Substitutions in a nanobody directed at an enterobacterial fimbrial protein

The starting design was a nanobody modelled against one face of a fimbrial protein from Enterobacterales, using both its CDR loops and its framework. Every structure and binding effect described here, however plausible, is a computed prediction and was never measured.

Target sequence: MSLTGCTTGQNGSSNVKAFFEPGANTDFNTNKLKNASSDGAQNVQIQLLNNDGTTAIQLGKDFVGQDVHSEAINSDDEATLRYMAQYYATGKAIVGDVTSSVNYTIAYE

Starting nanobody sequence: DVQLQESGGGLVQAGGSLRLSCAASGSVDSLFSMGWWRQAPGKEREFVARIFRSGRTELADSVKGRFTISIDSAENTLALQMNRLKPEDTAVYYCFASSLGLYWGQGTQVTVSS

Predicted complex (target, then binder):
Amino acid sequence: MSLTGCTTGQNGSSNVKAFFEPGANTDFNTNKLKNASSDGAQNVQIQLLNNDGTTAIQLGKDFVGQDVHSEAINSDDEATLRYMAQYYATGKAIVGDVTSSVNYTIAYE
Amino acid sequence: DVQLQESGGGLVQAGGSLRLSCAASGSVDSLFSMGWWRQAPGKEREFVARIFRSGRTELADSVKGRFTISIDSAENTLALQMNRLKPEDTAVYYCFASSLGLYWGQGTQVTVSS
Repeated sequence: MSLTGCTTGQNGSSNVKAFFEPGANTDFNTNKLKNASSDGAQNVQIQLLNNDGTTAIQLGKDFVGQDVHSEAINSDDEATLRYMAQYYATGKAIVGDVTSSVNYTIAYE
Repeated sequence: DVQLQESGGGLVQAGGSLRLSCAASGSVDSLFSMGWWRQAPGKEREFVARIFRSGRTELADSVKGRFTISIDSAENTLALQMNRLKPEDTAVYYCFASSLGLYWGQGTQVTVSS
């Protein structure tokens, strides 16, 4: 996702990141997203990752514990936040649709 | 730095109603949302309902049409009106509040007898 109109001077910050709010699809044991499609794929979850493709975002944790990486706000007061998603099997996966969602808030650092 | 105090749990016959309340105190202006999760014996904690600062609500499919979530913003009190209760609704119900921090109540037992 791309952010425009970020302001460093107002908050004293030069970095920005997402905070992913726990919600209906949050698994507080695995820190991943449950499949919201009730008739879809079984024993599968969605793991969110930082832009490096390896560092997991801990979706059931608070702001400090989520391990979401920050991005710098550039000279045009813009930042691009990139996160990745991958499937994660919690057992023997059963094929089907996978859908999910999570709310987020933008936090300045 | 948000404290949550739940009330309203109890024993009720199937088909009956209960109203849960959760009083929030402390840094309540920072909250993004408040809601309810529940945990039945031998099961994982599951989402029931939540309400955002905007007034938008979300309910789990299993409770839609039977439960209503609301907030009295003057009193910072979250309510869950539970109608047409089923034995499957038996659980400990936890009040939850979210800001950049996560806050849980101690839980209140709801038991629905058949």

Residues are numbered sequentially along each chain, not by an antibody scheme. The binder's CDR3 lay across the target's Phe19, Pro22 and Lys61 to Phe63. Within that loop, Phe96 rested on Pro22, Leu102 met Pro22, Lys61 and Asp62, and Leu100 lay against Phe19 and Phe63, with a backbone hydrogen bond to the latter. In CDR1, Phe32 covered the target's strand residues Phe19 and Thr105, along with Glu21. In CDR2, Arg50 hydrogen-bonded to the backbone of Pro22.

Framework residues Trp37, Phe47 and Trp104 met the target's loop at Gly23, Ala24 and Phe28, and the binder's Glu44 hydrogen-bonded to Asn29. Each round altered the best design so far, called the template, and was judged against it. Substitutions always refer to the binder.

Round 1 tried p.Leu102Trp, and the predicted change in binding was a large decrease. Leucine had fitted against the target's Pro22, Lys61 and Asp62. Tryptophan offers a broader, more rigid surface, but this variant could not be placed reliably on the target, so no new contacts explained the loss. The starting design remained the template.

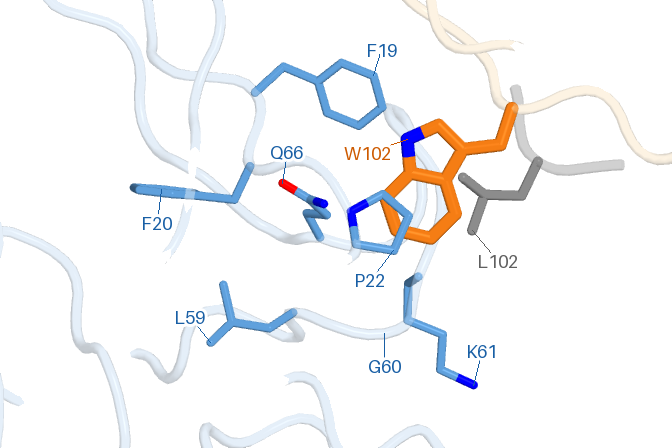
The p.Leu102Trp substitution near the target's Pro22, Gly60 and Lys61, with the old side chain gray, the new one orange and target residues blue. Here and below, any dashes link polar atoms that lie close in one sampled model; a bond that most other predictions lack is treated as absent in the text.

Round 2 combined p.Phe32Trp, p.Arg56His, p.Phe96Leu and p.Ser98Gly. In this model, they appeared to leave the binder far worse at binding the target. Both phenylalanines had supplied packing, whereas Arg56 only grazed the target's Asn103 and Ser98 only grazed Phe19 and Pro22. No dependable pose emerged, and no single substitution could be blamed.

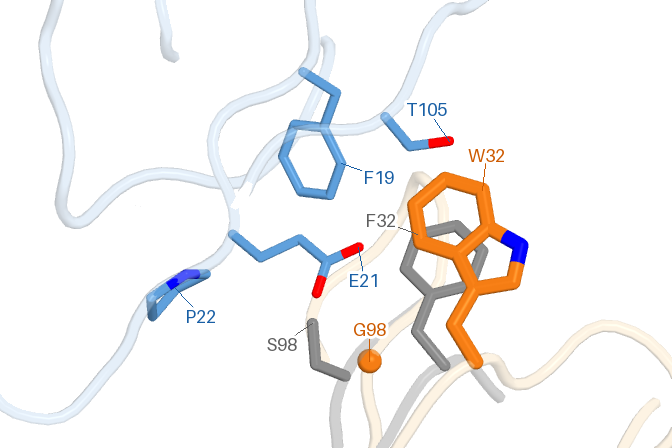
The p.Phe32Trp and p.Ser98Gly substitutions beside the target's Phe19, Glu21, Pro22 and Thr105.

Round 3 looked at p.Arg50Tyr with p.Ser98Leu, and the predicted call was sharply reduced binding. Tyrosine lacks the charge and flexible reach of the arginine that had bonded to the target's Pro22 backbone. That may have mattered, but the docking was uncertain and the leucine could also have contributed.

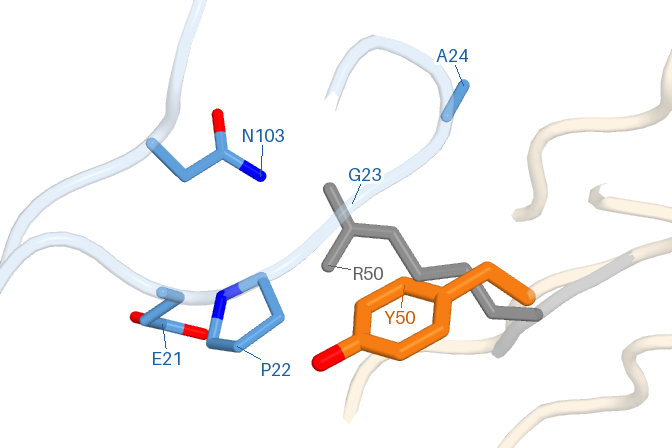
The p.Arg50Tyr substitution, laid onto the template's pose near the target's Glu21, Pro22 and Asn103.

For p.Phe32Gln and p.Ser99Glu in round 4, the computed change in binding was a steep drop. A polar amide replaced the ring that had covered the target's Phe19, Glu21 and Thr105, and a negative charge replaced a serine at the edge of Phe19. Without a trustworthy complex, the cause stayed open.

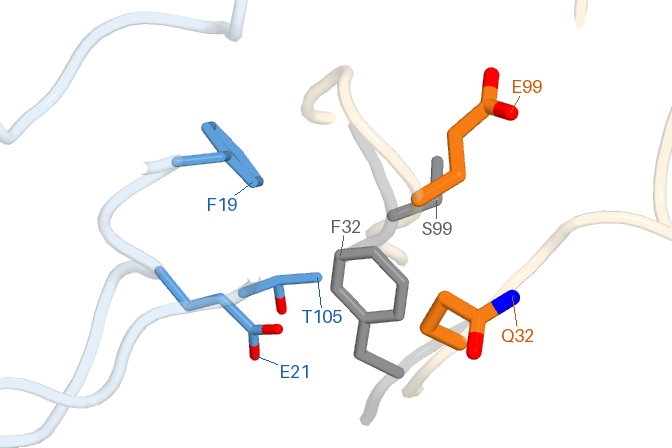
The p.Phe32Gln and p.Ser99Glu substitutions with the target's Phe19, Glu21 and Thr105.

In round 5, p.Phe32Leu and p.Ser98Lys left the modelled binder much poorer at binding. Leucine kept position 32 hydrophobic, and lysine might in principle have paired with the target's Glu21. However, the variant found no convincing placement, so a nearby opposite charge had been no guarantee of a salt bridge.

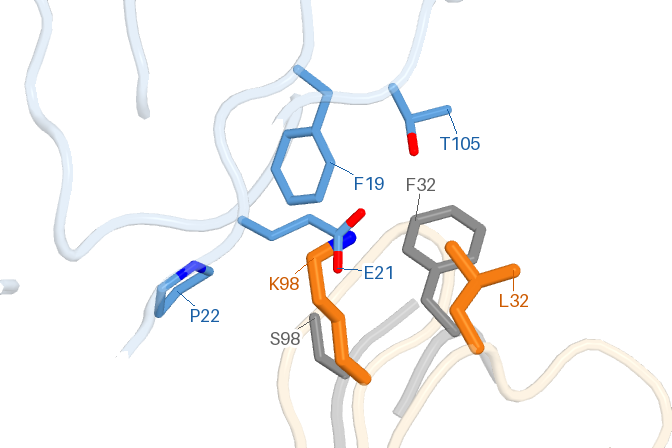
The p.Phe32Leu and p.Ser98Lys substitutions, overlaid on the template's pose by the target's Phe19, Glu21 and Pro22.

Round 6 examined p.Phe52Arg, p.Ser99Ala, p.Gly101Arg and p.Leu102Arg, which were predicted to reduce binding greatly. Of the replaced residues, only Leu102 had made substantial contact. Arginine there would bring positive charge near the target's Lys61 as well as Asp62, though the pose was too uncertain to show either interaction.

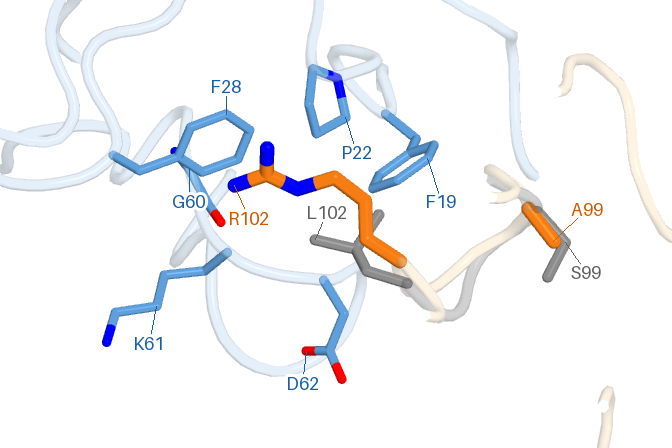
The p.Leu102Arg and p.Ser99Ala substitutions, set on the template's pose near the target's Phe19, Pro22, Lys61 and Asp62.

Round 7 paired p.Arg50Phe with p.Ser99Val, and the expected effect on binding was a large decrease. A phenylalanine side chain cannot donate the hydrogen bond that Arg50 had made to the target's Pro22. As in round 3, a ring at this position accompanied the loss of a credible pose, but again it was not the only change.

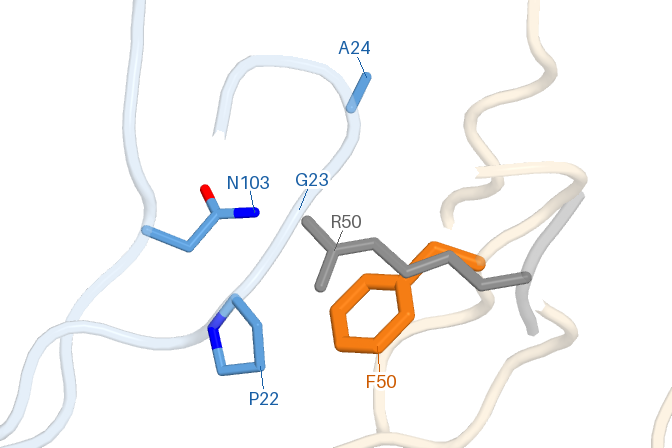
The p.Arg50Phe substitution beside the target's Pro22, Gly23, Ala24 and Asn103.

Round 8 introduced p.Arg56Leu, p.Glu58Met, p.Phe96Trp and p.Leu100Ile. In the model, the binder came out far worse at binding. The CDR2 residues had only brushed the target's Asn103. The CDR3 changes put a larger ring where Phe96 had met Pro22 and moved a side-chain branch next to the backbone that had bonded to Phe63. Either might have disturbed the fit, but no reliable structure showed it.

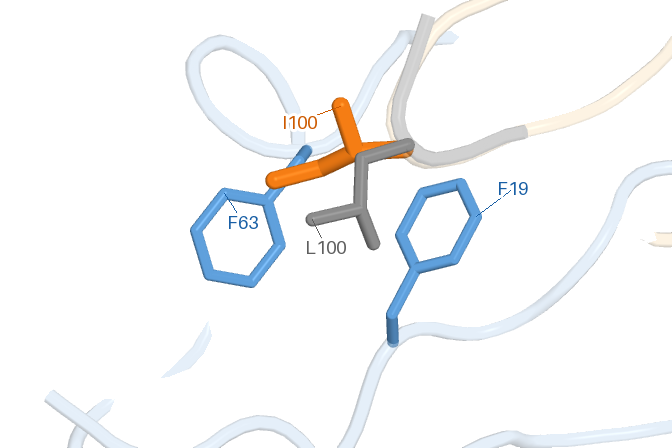
The p.Leu100Ile substitution, superimposed on the template's pose with the target's Phe19 and Phe63.

Round 9 looked at p.Phe96Tyr and p.Leu102Ala, and the prediction was much weaker binding. Both original residues had pressed on the target's Pro22. Adding a hydroxyl to one and trimming the other to a methyl group plausibly spoiled that nonpolar cover, although the variant's position on the target was unresolved.

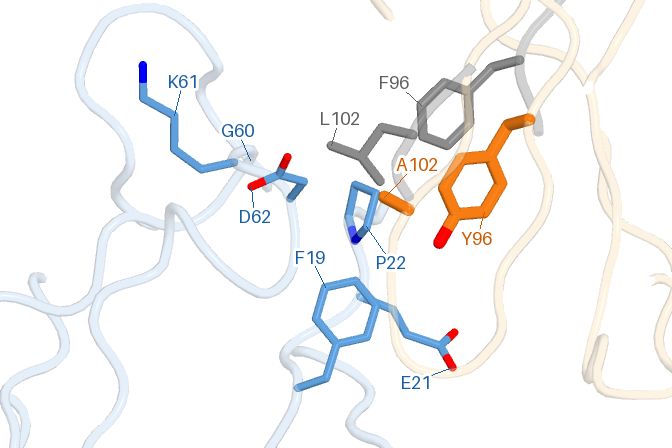
The p.Leu102Ala and p.Phe96Tyr substitutions near the target's Pro22, Lys61 and Asp62.

With p.Ser99Phe and p.Leu102Arg in round 10, the predicted change was another large fall in binding. A bulky ring replaced a serine that had hardly reached the target's Phe19, while a charged residue again displaced the leucine from Pro22. No secure pose was found, and the two effects could not be separated.

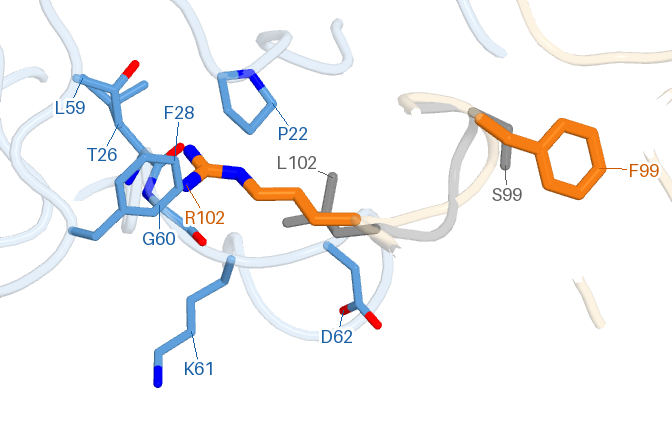
The p.Leu102Arg and p.Ser99Phe substitutions, laid onto the template's pose near the target's Pro22, Phe28, Lys61 and Asp62.

In round 11, p.Arg50Ile, p.Arg56Lys, p.Gly101Val and p.Leu102Glu appeared, by computation, to make the binder far worse at binding. Isoleucine removed the hydrogen-bonding side chain at position 50, and glutamate put an acid where leucine had touched the target's Asp62. Repulsion was conceivable, but the pose was again doubtful. The template was still the starting design.

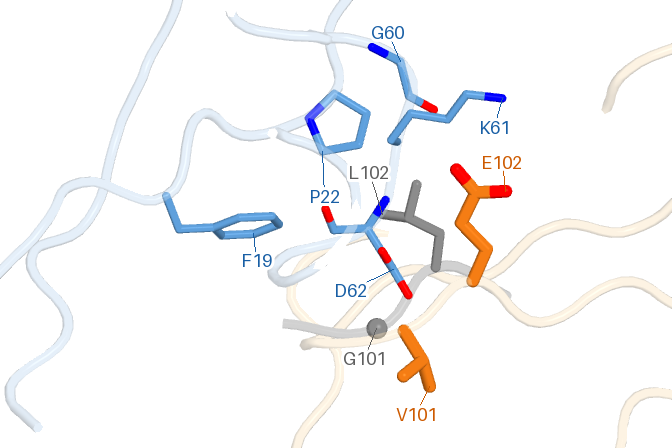
The p.Leu102Glu and p.Gly101Val substitutions beside the target's Phe19, Pro22, Lys61 and Asp62.

Round 12 looked at p.Ser98Phe alone, and the predicted call was enhanced binding. Serine had scarcely reached the target's Phe19 and Pro22, whereas phenylalanine lay against Phe19, Phe20, Glu21 and Thr105. The ring probably filled underused space over the strands.

Its neighbours adjusted too. The binder's Phe32 gave up Phe19 and Glu21, and Leu100 left Phe19. Meanwhile, the target's Glu21 gained a hydrogen bond from Ser33 and a salt bridge with Arg50. One hydrophobic substitution had thus also reorganized the polar contacts, and this variant became the template.

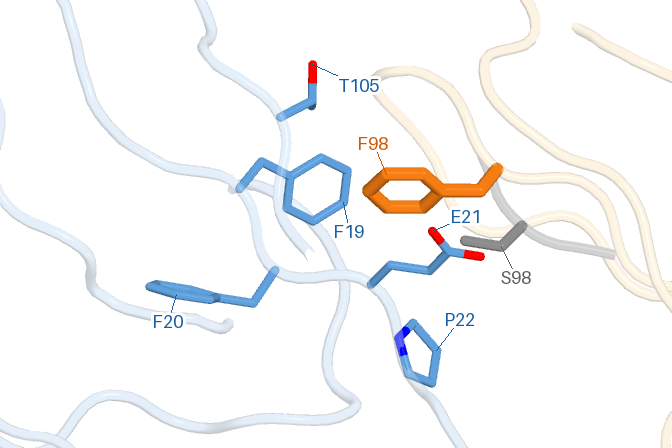
The p.Ser98Phe substitution among the target's Phe19, Phe20, Glu21, Pro22 and Thr105.

Round 13 combined p.Phe52Ser and p.Leu102Trp, and the computed change in binding was an increase. Tryptophan kept the leucine's contacts with the target's Phe19, Pro22, Lys61 and Asp62 and extended to Phe28 and Gly60. It hydrogen-bonded to the backbone of Phe20, presumably through its ring NH, and its own backbone bonded to Asp62. Serine gave up the packing of Phe52 on Asn103, and Arg50 lost its bond to Pro22.

The contacts pointed to tryptophan as the source of the gain, though it was not tested alone on this template. Since the same substitution had fared badly in round 1, its value seemed to depend on Phe98, Ser52 or both. Both new substitutions were carried forward.

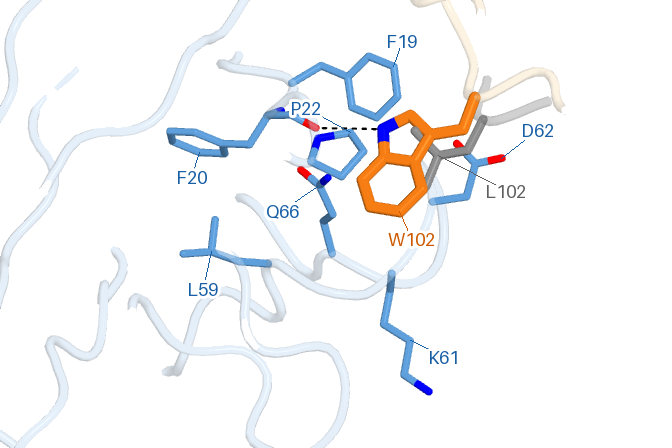
The p.Leu102Trp substitution with the target's Phe19, Phe20, Pro22, Lys61 and Asp62.

Round 14 tried p.Phe32Ser, p.Phe98Tyr, p.Gly101Ser and p.Trp102Phe. In this model, they left the binder far worse at binding, and its pose shifted. Phe102 lacked the tryptophan's hydrogen bonds and no longer reached the target's Phe28 or Gly60. Tyr98 bonded to Glu21 and met Pro22 but lost Phe20 and Thr105. Ser32 also let go of Thr105, Ser101 remained marginal, and Ser33 lost its bond to Glu21. Leu100 regained Phe19 and Phe63, which evidently did not compensate. The template stayed as it was.

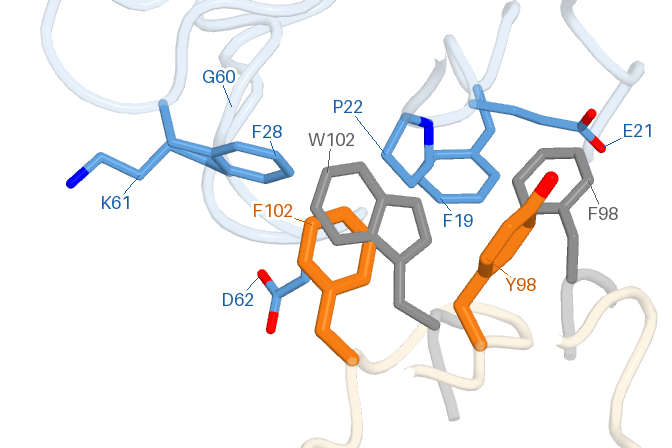
The p.Trp102Phe and p.Phe98Tyr substitutions near the target's Phe19, Glu21, Pro22, Phe28 and Asp62.

Round 15 looked at p.Trp102Asp, which was predicted to reduce binding severely. Aspartate touched only the target's Pro22 and Asp62, losing the rest of the tryptophan's packing and its hydrogen bonds, although Phe98 picked up Pro22. This single change suggested that a small acid was poorly suited to a largely nonpolar site bordered by another acid.

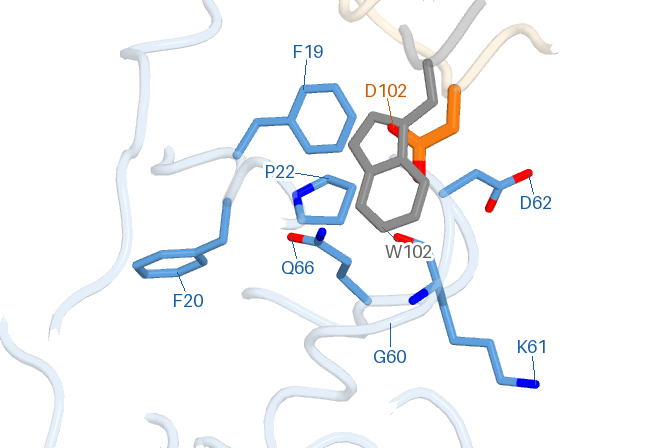
The p.Trp102Asp substitution among the target's Phe19, Phe20, Pro22, Lys61 and Asp62.

For p.Phe98Ile in round 16, the modelled change in binding was a large decrease. The ring had spanned the target's Phe19 to Glu21 and Thr105, and with isoleucine the binder could no longer be docked with confidence. Hydrophobicity alone seemed insufficient here, and the flat shape and reach of phenylalanine probably mattered.

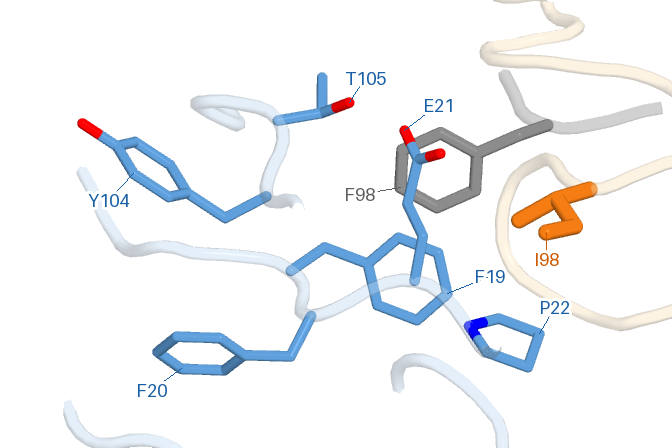
The p.Phe98Ile substitution by the target's Phe19, Phe20, Glu21 and Thr105.

In round 17, p.Phe32Asn, p.Ser33Arg, p.Phe96Leu and p.Trp102Leu left the binder predictably docked in a shifted pose, with a computed decline in binding. Arg33 formed a salt bridge with the target's Glu21, but Arg50 lost its own, so the pairing merely changed hands. Leu96 still met Pro22. Leu102 retained only Pro22, Lys61 and Asp62, Asn32 made no lasting contact, Phe98 traded Phe19 for Pro22, and Glu44 lost Asn29. Hydrogen bonds gained by Arg45 to the target's Lys34 and by Arg50 to Pro22 apparently fell short of these losses, and the variant was set aside.

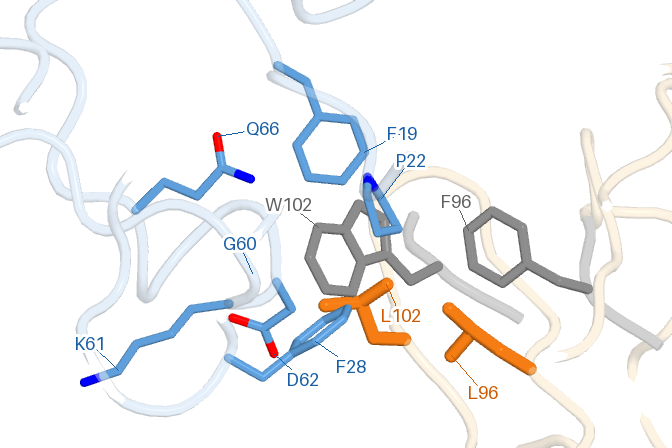
The p.Trp102Leu and p.Phe96Leu substitutions near the target's Phe19, Pro22, Phe28, Lys61 and Asp62.

Round 18 examined p.Arg50Tyr, p.Phe96His, p.Ser99His and p.Trp102Ile, and the predicted call was greatly weakened binding. The set removed the arginine that paired with the target's Glu21, made the ring on Pro22 more polar and took away the tryptophan. No believable pose remained to show which change cost most.

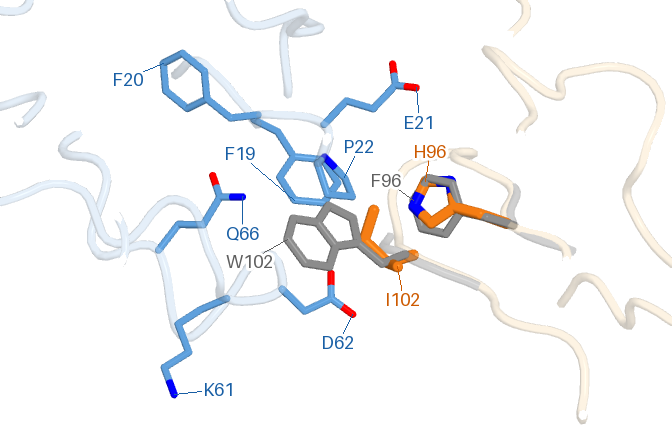
The p.Trp102Ile and p.Phe96His substitutions, overlaid on the template's pose near the target's Phe20, Glu21, Pro22 and Asp62.

Round 19 brought together p.Phe32His, p.Arg56Ser, p.Ser99Gly and p.Gly101His, and the predicted change in binding was an increase. Histidine at position 32 kept a ring against the target's Thr105 and added a hydrogen bond to it, which phenylalanine could not do. Position 56 stayed clear of the target, Gly99 only skimmed Phe19, and His101 lightly touched Phe19, Asp62 and Phe63. The new bond was the most visible explanation, but no variant isolated it. All four substitutions were kept.

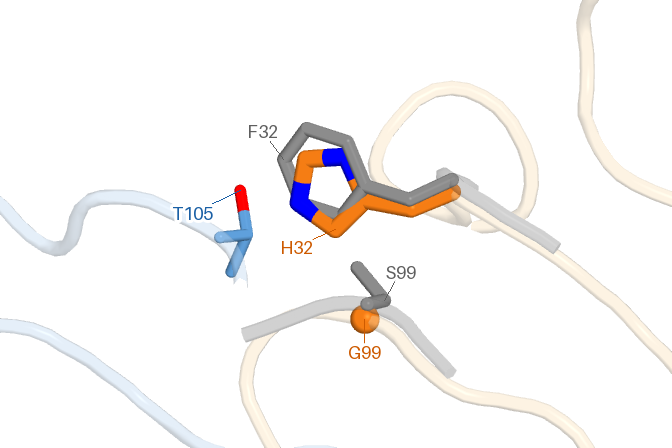
The p.Phe32His and p.Ser99Gly substitutions with the target's Thr105.

That variant was the best overall, with a confidently modelled interface and far better predicted binding than the starting design. It carried p.Phe32His, p.Phe52Ser, p.Arg56Ser, p.Ser98Phe, p.Ser99Gly, p.Gly101His and p.Leu102Trp.

Final nanobody sequence: DVQLQESGGGLVQAGGSLRLSCAASGSVDSLHSMGWWRQAPGKEREFVARISRSGSTELADSVKGRFTISIDSAENTLALQMNRLKPEDTAVYYCFAFGLHWYWGQGTQVTVSS

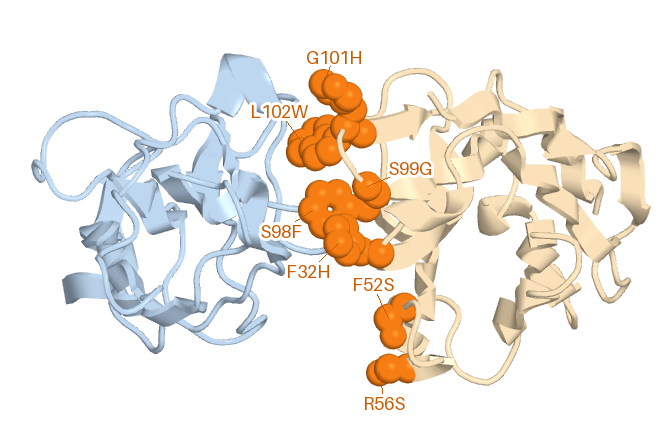
The whole final complex, with the target pale blue, the binder pale orange and the side chains that differ from the start shown as orange spheres.

Taken together, the predictions favored aromatic CDR3 side chains around the target's Phe19 to Pro22. Binder position 98 did best with phenylalanine lying over the strands. With that ring and Ser52 present, position 102 did best with tryptophan, which reached from Phe19 to Phe28 and Asp62 while bonding to the Phe20 backbone. Phe96 supplied further nonpolar cover for Pro22.

Around this core, the favored design answered the target's Glu21 with Arg50 and Ser33, and its Thr105 with a hydrogen-bonding ring at position 32. Framework Trp37 and Phe47 covered the loop from Pro22 to Phe28, and Glu44 engaged Asn29 and Lys34 despite the like charge of nearby Asp27. Positions 52, 56, 99 and 101 made little direct contact.

The predictions argued against smaller or charged residues at position 102 and against replacing the ring at 98 with a branched aliphatic side chain. Every variant that replaced Arg50 also did poorly, though always alongside other changes. Above all, the models disfavored giving up the central aromatic packing in exchange for polar contacts elsewhere.